The binder covers a helical face of the target, a CpcD-like domain-containing protein from Nostocales, together with the edge of a neighbouring strand. It is a nanobody, whose binding loops are CDR1, CDR2 and CDR3. All structures and binding outcomes here are computational estimates, and none has been measured.

Target: MTYLQALAEFFAWTFPWWGVCHLSFEPSSRTIYIHCQTPGRREAILKNATAIANLDIGVDRFIIIQPGYSDITIPHISRNTSF

Starting nanobody: QVQLQESGGGLVQAGGSLRLSCAASGSISGSYATGWYRQAPGKEREFVAGISSSGRTKYADSVKGRFTISRDNAKNTVYLQMNSLKPEDTAVYYCAVTTYTVDEGGESVTLLKSYWGQGTQVTVSS

Structure prediction before any mutation:
Amino acid sequence: MTYLQALAEFFAWTFPWWGVCHLSFEPSSRTIYIHCQTPGRREAILKNATAIANLDIGVDRFIIIQPGYSDITIPHISRNTSF
Amino acid sequence: QVQLQESGGGLVQAGGSLRLSCAASGSISGSYATGWYRQAPGKEREFVAGISSSGRTKYADSVKGRFTISRDNAKNTVYLQMNSLKPEDTAVYYCAVTTYTVDEGGESVTLLKSYWGQGTQVTVSS
Repeated sequence: MTYLQALAEFFAWTFPWWGVCHLSFEPSSRTIYIHCQTPGRREAILKNATAIANLDIGVDRFIIIQPGYSDITIPHISRNTSF
Repeated sequence: QVQLQESGGGLVQAGGSLRLSCAASGSISGSYATGWYRQAPGKEREFVAGISSSGRTKYADSVKGRFTISRDNAKNTVYLQMNSLKPEDTAVYYCAVTTYTVDEGGESVTLLKSYWGQGTQVTVSS
């Protein structure tokens, strides 16, 4: 799906220091799971939570999973998409 | 396995232009995203511009209309054309490449290793 490629580009450009990440879409819950292997990056994720929440790719939430840390749930926040 | 070398930095007067190059040695297969970043003394490294293997581009608001990113696949090189330079553009400029794969079925992607260059200094005098 082309939206996962756009998401990958966003993460690659925004978080080039984040290390290996696996991004998957779960259609029944309309959730993007973001599995990151680099510990201790929670502050950077929180700084970018609004940008993640504003991604308009047809999902209800993003869940960030990092080893050794509690999951972070970022609900999708619809922006005005009028031109 | 991928090595990146930036070049083209230097001293330039405000209003001038520079073209930075990011040359990759080694193989980059599959999907990837190249980005330019900059870091001024005492500041965090910030995104400037990016181009993906599919040709999609993105710019930071502070450089839109002044900077243009492009790629020459034959030379395995990404360029950053910087016009209308301002003293605020003074920084060390770094390029980075992040590779990624789309898994079977197209329902997931994996972001892999990022490779970084050593940086090139850009100094804009008033």

Numbering runs sequentially along each chain, with no antibody scheme. Each round makes its replacements together on the best design so far and is compared with it.

## Round 1

Problem: What do Thr34→Lys (CDR1), Glu107→Asp and Val109→Ile (CDR3) do to the starting design?

Solution: The variant performs about the same in silico, so the start stays. All three positions keep their backbone hydrogen bonds, to the target's Trp13, Phe25 and Leu23 respectively. Such bonds need no particular side chain, which may explain the tolerance.

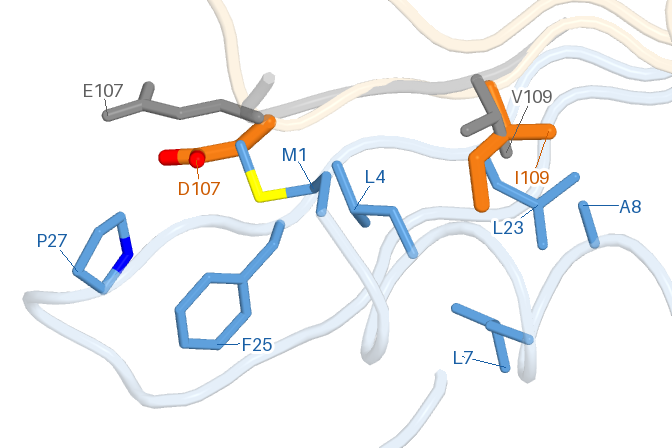
Val109→Ile and Glu107→Asp near the target's Leu4, Leu23 and Phe25, with old side chains gray, new ones orange and target residues blue. These views use one predicted model apiece and draw its polar contacts as dashes; only those that persist from model to model count as bonds in the text.

## Round 2

Problem: How do Arg56→Gly and Lys58→Asn (CDR2) fare with Thr98→Ser (CDR3)?

Solution: They underperform in silico and are dropped. Glycine gives up Arg56's packing and its salt bridge to the target's Glu9, a plausible cost. Asn58 still rests against the target's Trp13, and Ser98 adds a hydrogen bond to the target's Ala12 backbone.

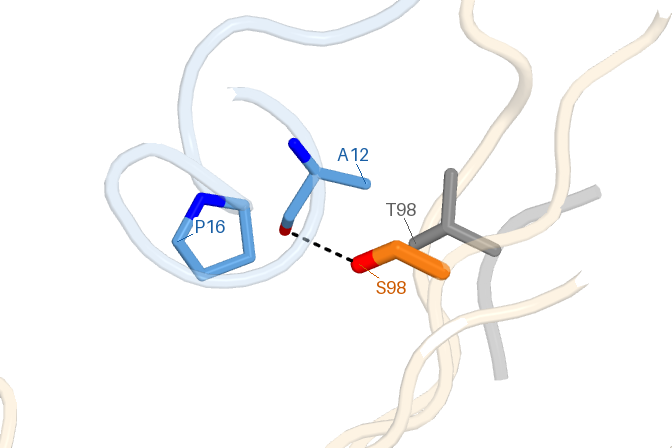
Thr98→Ser beside the target's Ala12 and Pro16.

## Round 3

Problem: What follows from Gly35→Phe (CDR1), Thr98→Ser and Tyr100→Leu (CDR3)?

Solution: The design underperforms badly in silico and is discarded. No reliable complex emerges, so the cause is uncertain. Leucine cannot reproduce Tyr100's hydrogen bond to the target's Gln5, and phenylalanine may crowd the spot where Gly35 grazes the target's Trp13.

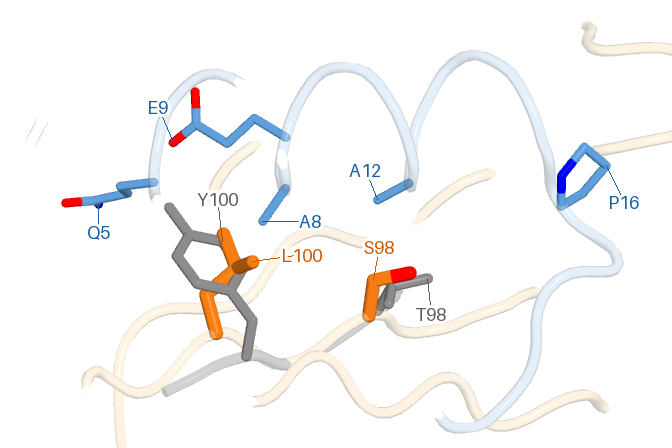
Tyr100→Leu and Thr98→Ser near the target's Gln5, Glu9 and Ala12.

## Round 4

Problem: What is the effect of Ile51→Trp (CDR2), Thr98→Lys and Asp103→Glu (CDR3)?

Solution: In silico it is roughly a tie, and the start remains. Lys98 keeps threonine's packing on the target's Ala12, reaches Pro16, and hydrogen-bonds to the backbone of Trp18 and Gly19. The binder's positions 51 and 103 stay peripheral. Extra contacts need not bring a predicted gain.

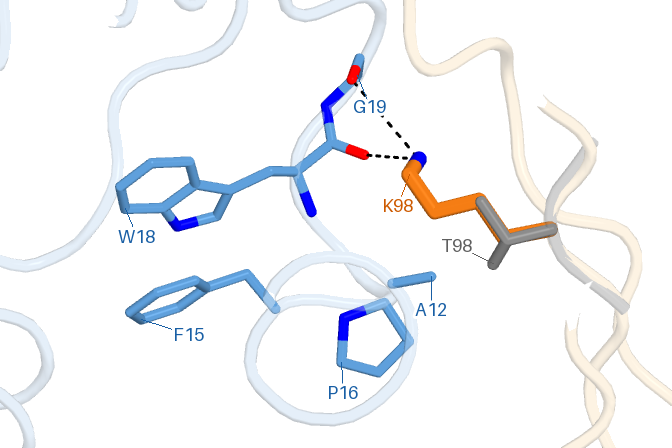
Thr98→Lys with the target's Ala12, Pro16, Trp18 and Gly19.

## Round 5

Problem: How does the design respond to Gly50→Phe (CDR2), Val109→Trp and Leu112→Ser (CDR3)?

Solution: It underperforms in silico and is set aside. Phe50 presses on the target's Glu9, Ala12 and Trp13, while the binder's Ala33 and Thr34 lose their hold on Trp13, suggesting crowding. Trp109 gives up valine's packing on the target's Ala8 and Leu23.

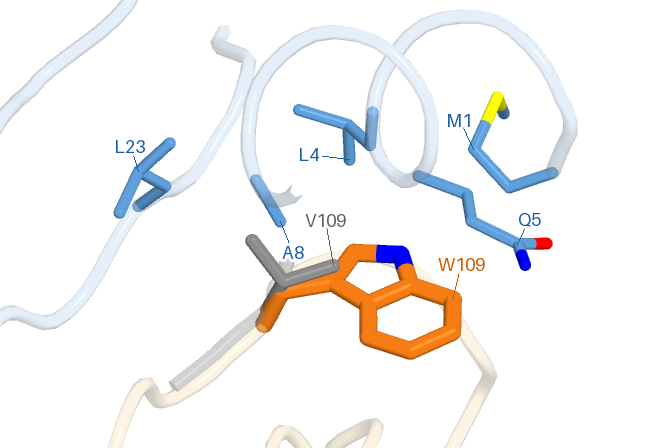
Val109→Trp near the target's Leu4, Gln5, Ala8 and Leu23.

## Round 6

Problem: What comes of Arg56→His (CDR2), Glu107→Asn and Lys113→Asp (CDR3)?

Solution: This set outperforms the start in silico and becomes the best design so far. His56 replaces the salt bridge to the target's Glu9 with a hydrogen bond, so a full positive charge seems unnecessary there. Asn107 keeps the backbone bond to the target's Phe25, and Asp113 brushes Gly19 and Val20. The contacts do not reveal which replacement helps.

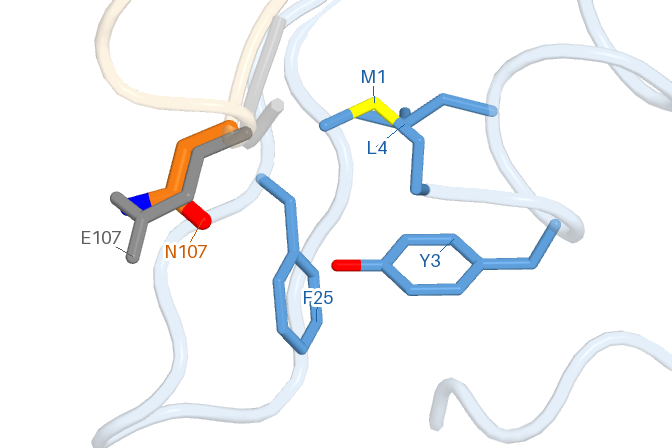
Glu107→Asn beside the target's Leu4 and Phe25.

## Round 7

Problem: What happens with Tyr100→Gln, Asn107→Arg and Asp113→Tyr, all in CDR3?

Solution: The variant underperforms by a wide margin in silico and is dropped. Its placement on the target is uncertain. Losing the tyrosine ring that lies over the target's Gln5 and Ala8 may matter, but two positions changed in the previous round also change again.

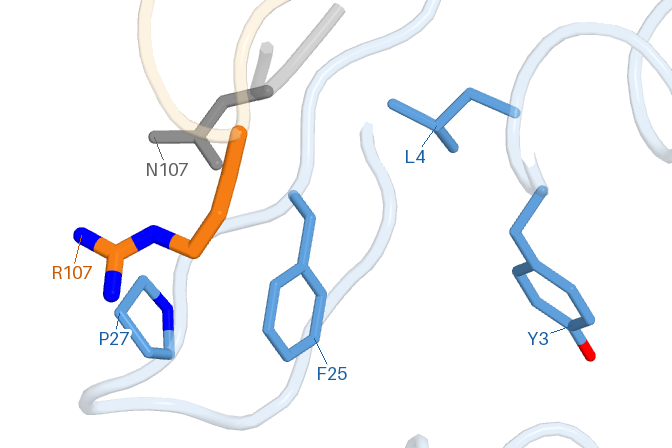
Asn107→Arg near the target's Tyr3, Phe25 and Pro27.

## Round 8

Problem: Where do Ala33→Gly (CDR1), Gly50→Ile (CDR2) and Asp103→Trp (CDR3) lead?

Solution: They underperform severely in silico and are not kept. With no dependable model, the explanation is tentative. Glycine removes the methyl group that meets the target's Trp13, while isoleucine adds branched bulk near the same ring.

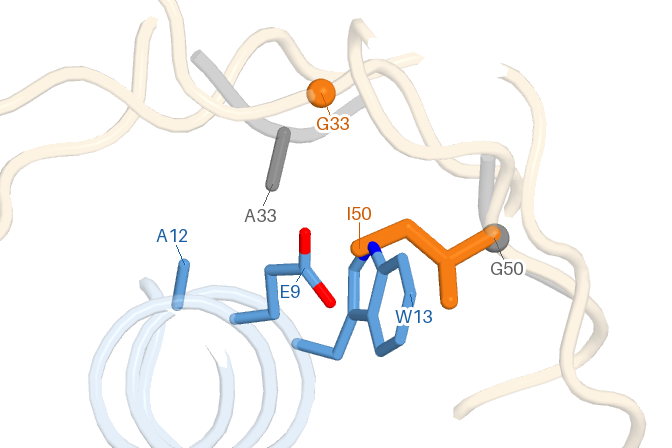
Ala33→Gly and Gly50→Ile, laid onto the earlier design's pose, by the target's Glu9, Ala12 and Trp13.

## Round 9

Problem: How does Ala33→Gly (CDR1) fare alongside Asp103→Asn and Leu111→Gln (CDR3)?

Solution: In silico the trio underperforms heavily and is discarded. No trustworthy arrangement is found. Leu111 sits among the target's Ala8, Phe11, Ala12 and Leu23, a hydrophobic patch likely to suit a polar amide poorly. The missing methyl at position 33 could also contribute.

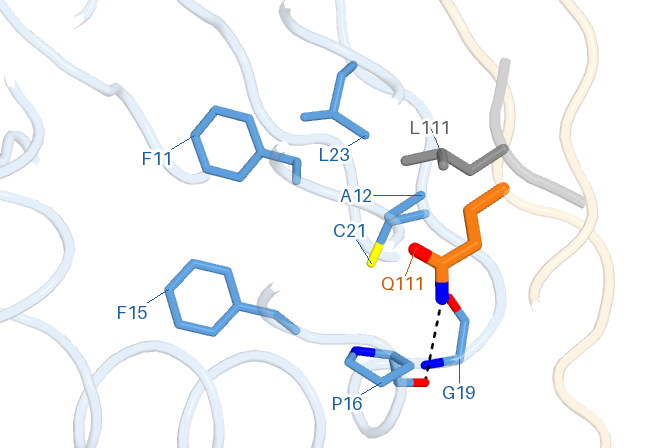
Leu111→Gln among the target's Phe11, Ala12, Cys21 and Leu23.

## Round 10

Problem: What do Gly35→Tyr (CDR1), Gly50→Asn (CDR2) and Leu111→Val (CDR3) produce?

Solution: The result greatly underperforms in silico and is dropped. The complex cannot be modelled with confidence. Both glycines lie near the target's Trp13, where room may be scarce, and valine may be too short to fill leucine's patch.

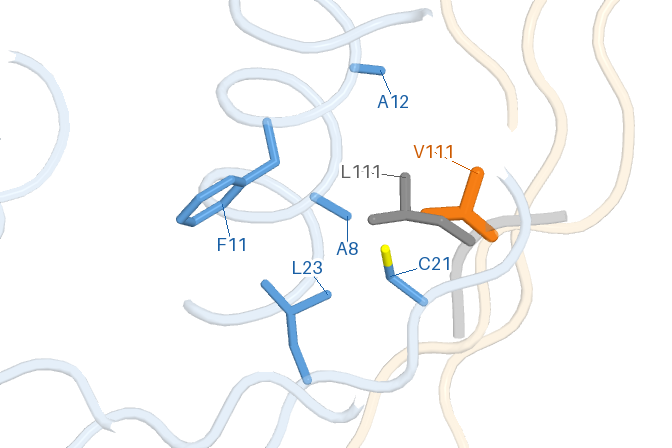
Leu111→Val facing the target's Ala8, Phe11 and Leu23.

## Round 11

Problem: What changes with Ala33→Val (CDR1), Lys58→Tyr (CDR2) and Gly106→Ser (CDR3)?

Solution: The design outperforms the best so far in silico and takes its place. Ala33 and Lys58 each packed only against the target's Trp13. Val33 now also meets Glu9 and Ala12, and Tyr58 adds Phe10, while Ser106 makes no lasting contact. Fuller hydrophobic cover of the helix probably helps, though no single replacement is isolated.

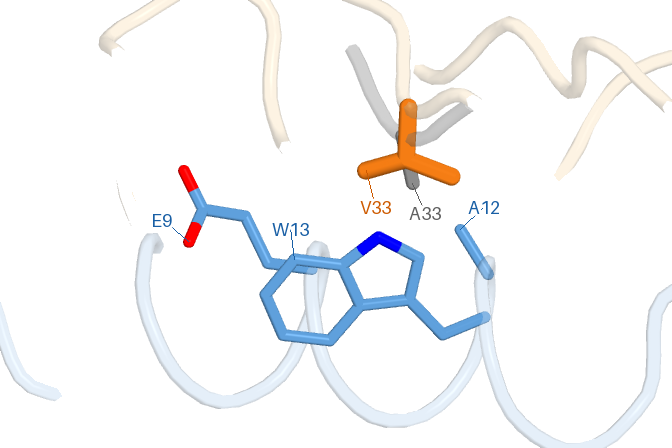
Ala33→Val against the target's Glu9, Ala12 and Trp13.

## Round 12

Problem: How do Ser52→Asn (CDR2), Tyr100→Pro and Glu104→Ile (CDR3) compare?

Solution: They underperform sharply in silico and are not retained. Asn52 preserves serine's contacts. Pro100, however, packs on the target's Ala8 and Ala12 and loses tyrosine's grip on Gln5 and Glu9, a likely cost. Ile104 also forfeits a hydrogen bond to the target's Thr2.

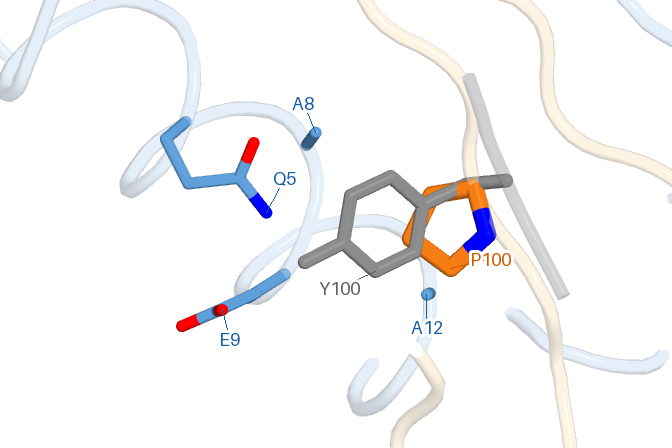
Tyr100→Pro near the target's Gln5, Ala8, Glu9 and Ala12.

## Round 13

Problem: What results from Thr34→Ser (CDR1), Gly50→Arg (CDR2) and Leu112→Tyr (CDR3)?

Solution: This combination underperforms in silico and is dropped. Arg50 gains a salt bridge to the target's Glu9 and leans on Trp13, but the binder's Tyr58 loses its packing on that ring. Crowding may outweigh the new charge pair. Positions 34 and 112 contribute little contact before or after.

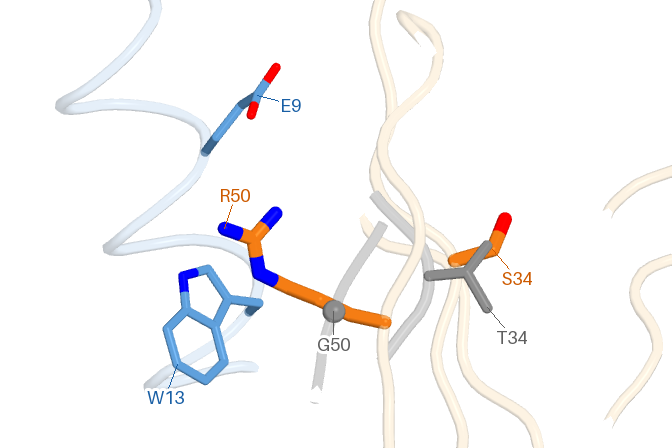
Gly50→Arg and Thr34→Ser near the target's Glu9 and Trp13.

## Round 14

Problem: What is the outcome of Ile51→Arg (CDR2), Glu104→Asp and Ser114→Ala (CDR3)?

Solution: Together they outperform the best design so far in silico and are carried forward. The replaced sites do not explain this: Arg51 stays marginal, and Asp104 and Ala114 lose hydrogen bonds to the target's Thr2 and Pro16. The benefit may be indirect, since the binder's Ser54, His56 and Val109 gain contacts with the target's Gln5, Glu9 and Leu23 respectively.

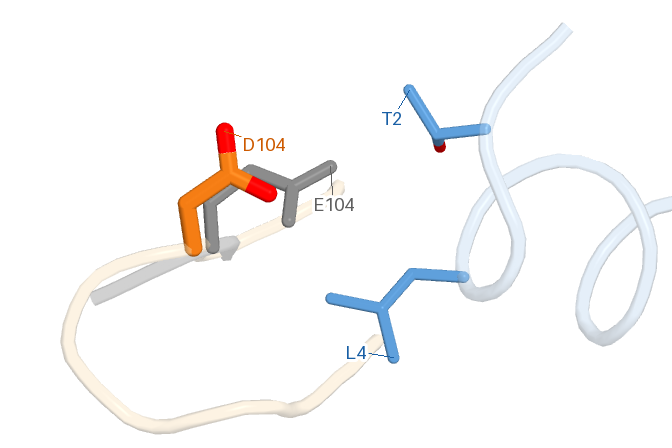
Glu104→Asp beside the target's Thr2 and Leu4.

## Round 15

Problem: What do Val33→Asn (CDR1), Asp103→Asn and Asn107→Gln (CDR3) bring?

Solution: In silico the variant underperforms by far, so it is discarded. Asn33 hydrogen-bonds to the target's Glu9 backbone but loses valine's packing on Glu9 and Ala12. The longer Gln107 keeps the backbone pairing with the target's Phe25 but loses asparagine's additional bond to it. Either loss could matter.

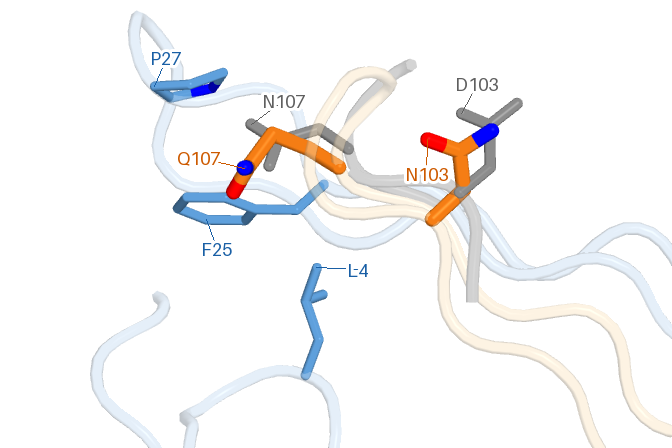
Asn107→Gln and Asp103→Asn near the target's Leu4, Phe25 and Pro27.

## Round 16

Problem: How do Ser54→Lys (CDR2), Ser108→Thr and Leu111→Phe (CDR3) perform?

Solution: They underperform markedly in silico and are dropped. Lys54 loses serine's hydrogen bonds to the target's Gln5 and Glu9, and Thr108 loses packing on His22. Phe111 keeps leucine's partners, but its bulk may shift the binder, whose framework lets go of contacts with the target's Trp17 and Lys47.

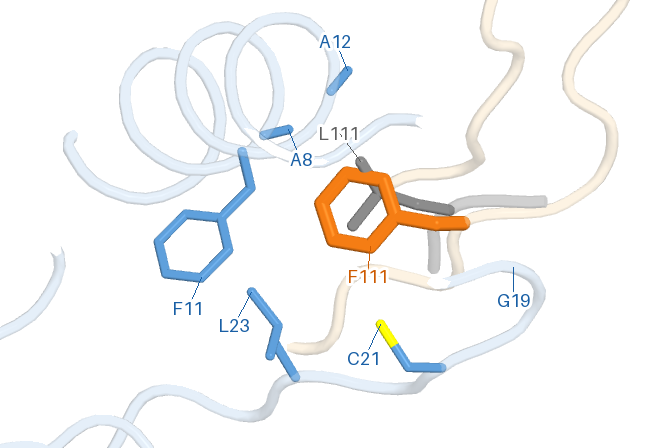
Leu111→Phe among the target's Ala8, Phe11, Cys21 and Leu23.

## Round 17

Problem: What follows Thr98→Ala, Thr110→Ser and Leu112→Phe, all in CDR3?

Solution: Performance in silico is essentially unchanged, and the best design so far stands. Ser110 retains the hydroxyl and the hydrogen bond to the target's His22. Phe112, like leucine, only skims Gly19 and Val20, and Ala98's lighter touch on the target's Ala12 appears affordable.

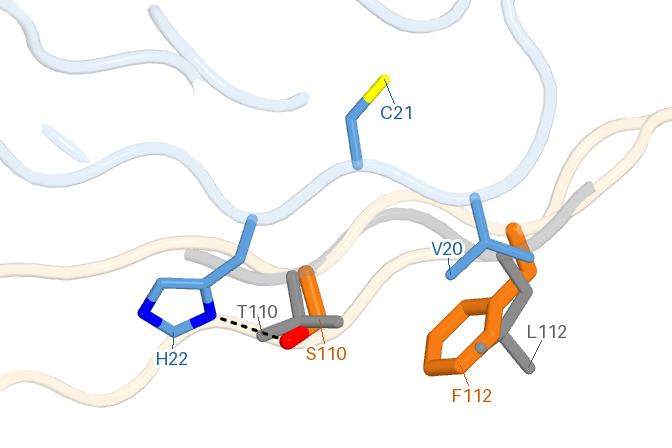
Thr110→Ser and Leu112→Phe by the target's Val20, Cys21 and His22.

## Round 18

Problem: What happens after Ser52→Thr (CDR2), Val102→Ala and Leu111→Ile (CDR3)?

Solution: The design underperforms substantially in silico and is not kept. The binder's Thr52 and His56 no longer hydrogen-bond to the target's Glu9. Ala102 loses the target's Leu4, and Ile111 loses Ala8. Even these conservative replacements seem to loosen the fit along the helix.

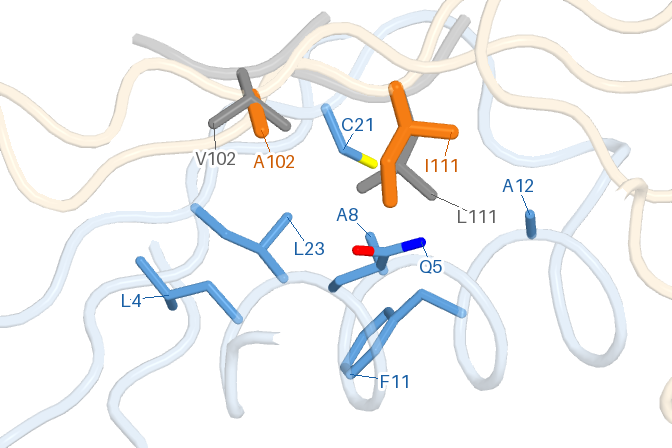
Leu111→Ile and Val102→Ala near the target's Leu4, Ala8 and Phe11.

## What the target wants

The overall best design comes from round 14 and carries the replacements of rounds 6, 11 and 14. It far outperforms the start in silico, with a confidently predicted interface.

Final nanobody: QVQLQESGGGLVQAGGSLRLSCAASGSISGSYVTGWYRQAPGKEREFVAGRSSSGHTYYADSVKGRFTISRDNAKNTVYLQMNSLKPEDTAVYYCAVTTYTVDDGSNSVTLLDAYWGQGTQVTVSS

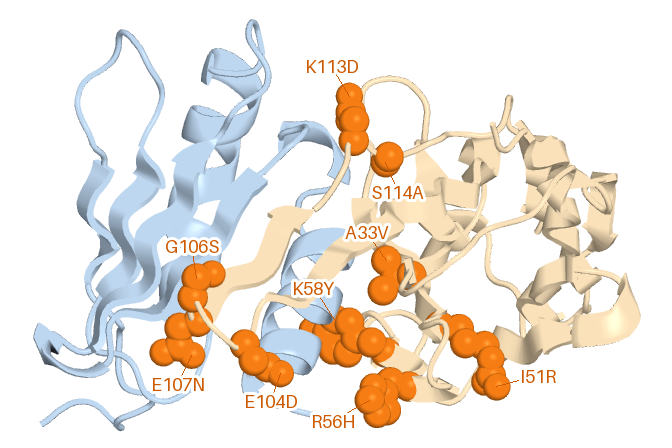
The final complex, with the target pale blue, the binder pale orange and side chains that differ from the start as orange spheres.

Because replacements came in groups, preferences at single positions are inferences. Around the target's Trp13, the predictions favor hydrophobic cover from the binder's Val33, Phe47 and Tyr58. Framework residues Tyr37 and Trp116 extend that cover over the target's Pro16 and Trp17. For the target's Gln5 and Glu9, they favor hydrogen-bonding side chains, supplied by Ser52, Ser54, His56 and Tyr100.

Along the target's strand, they favor backbone pairing through the binder's Asn107, Val109 and Leu111, with a hydroxyl at 110 for the target's His22 and leucine at 111 filling the hydrophobic patch. The binder's Glu44 and Asp113 form modelled salt bridges with the target's Lys47 and Arg41.

The predictions disfavor enlarging Gly35 or Gly50, putting glycine or asparagine at 33, and replacing Tyr100 or Leu111, since every such variant underperforms. Positions 51, 98 and 112 appear more forgiving.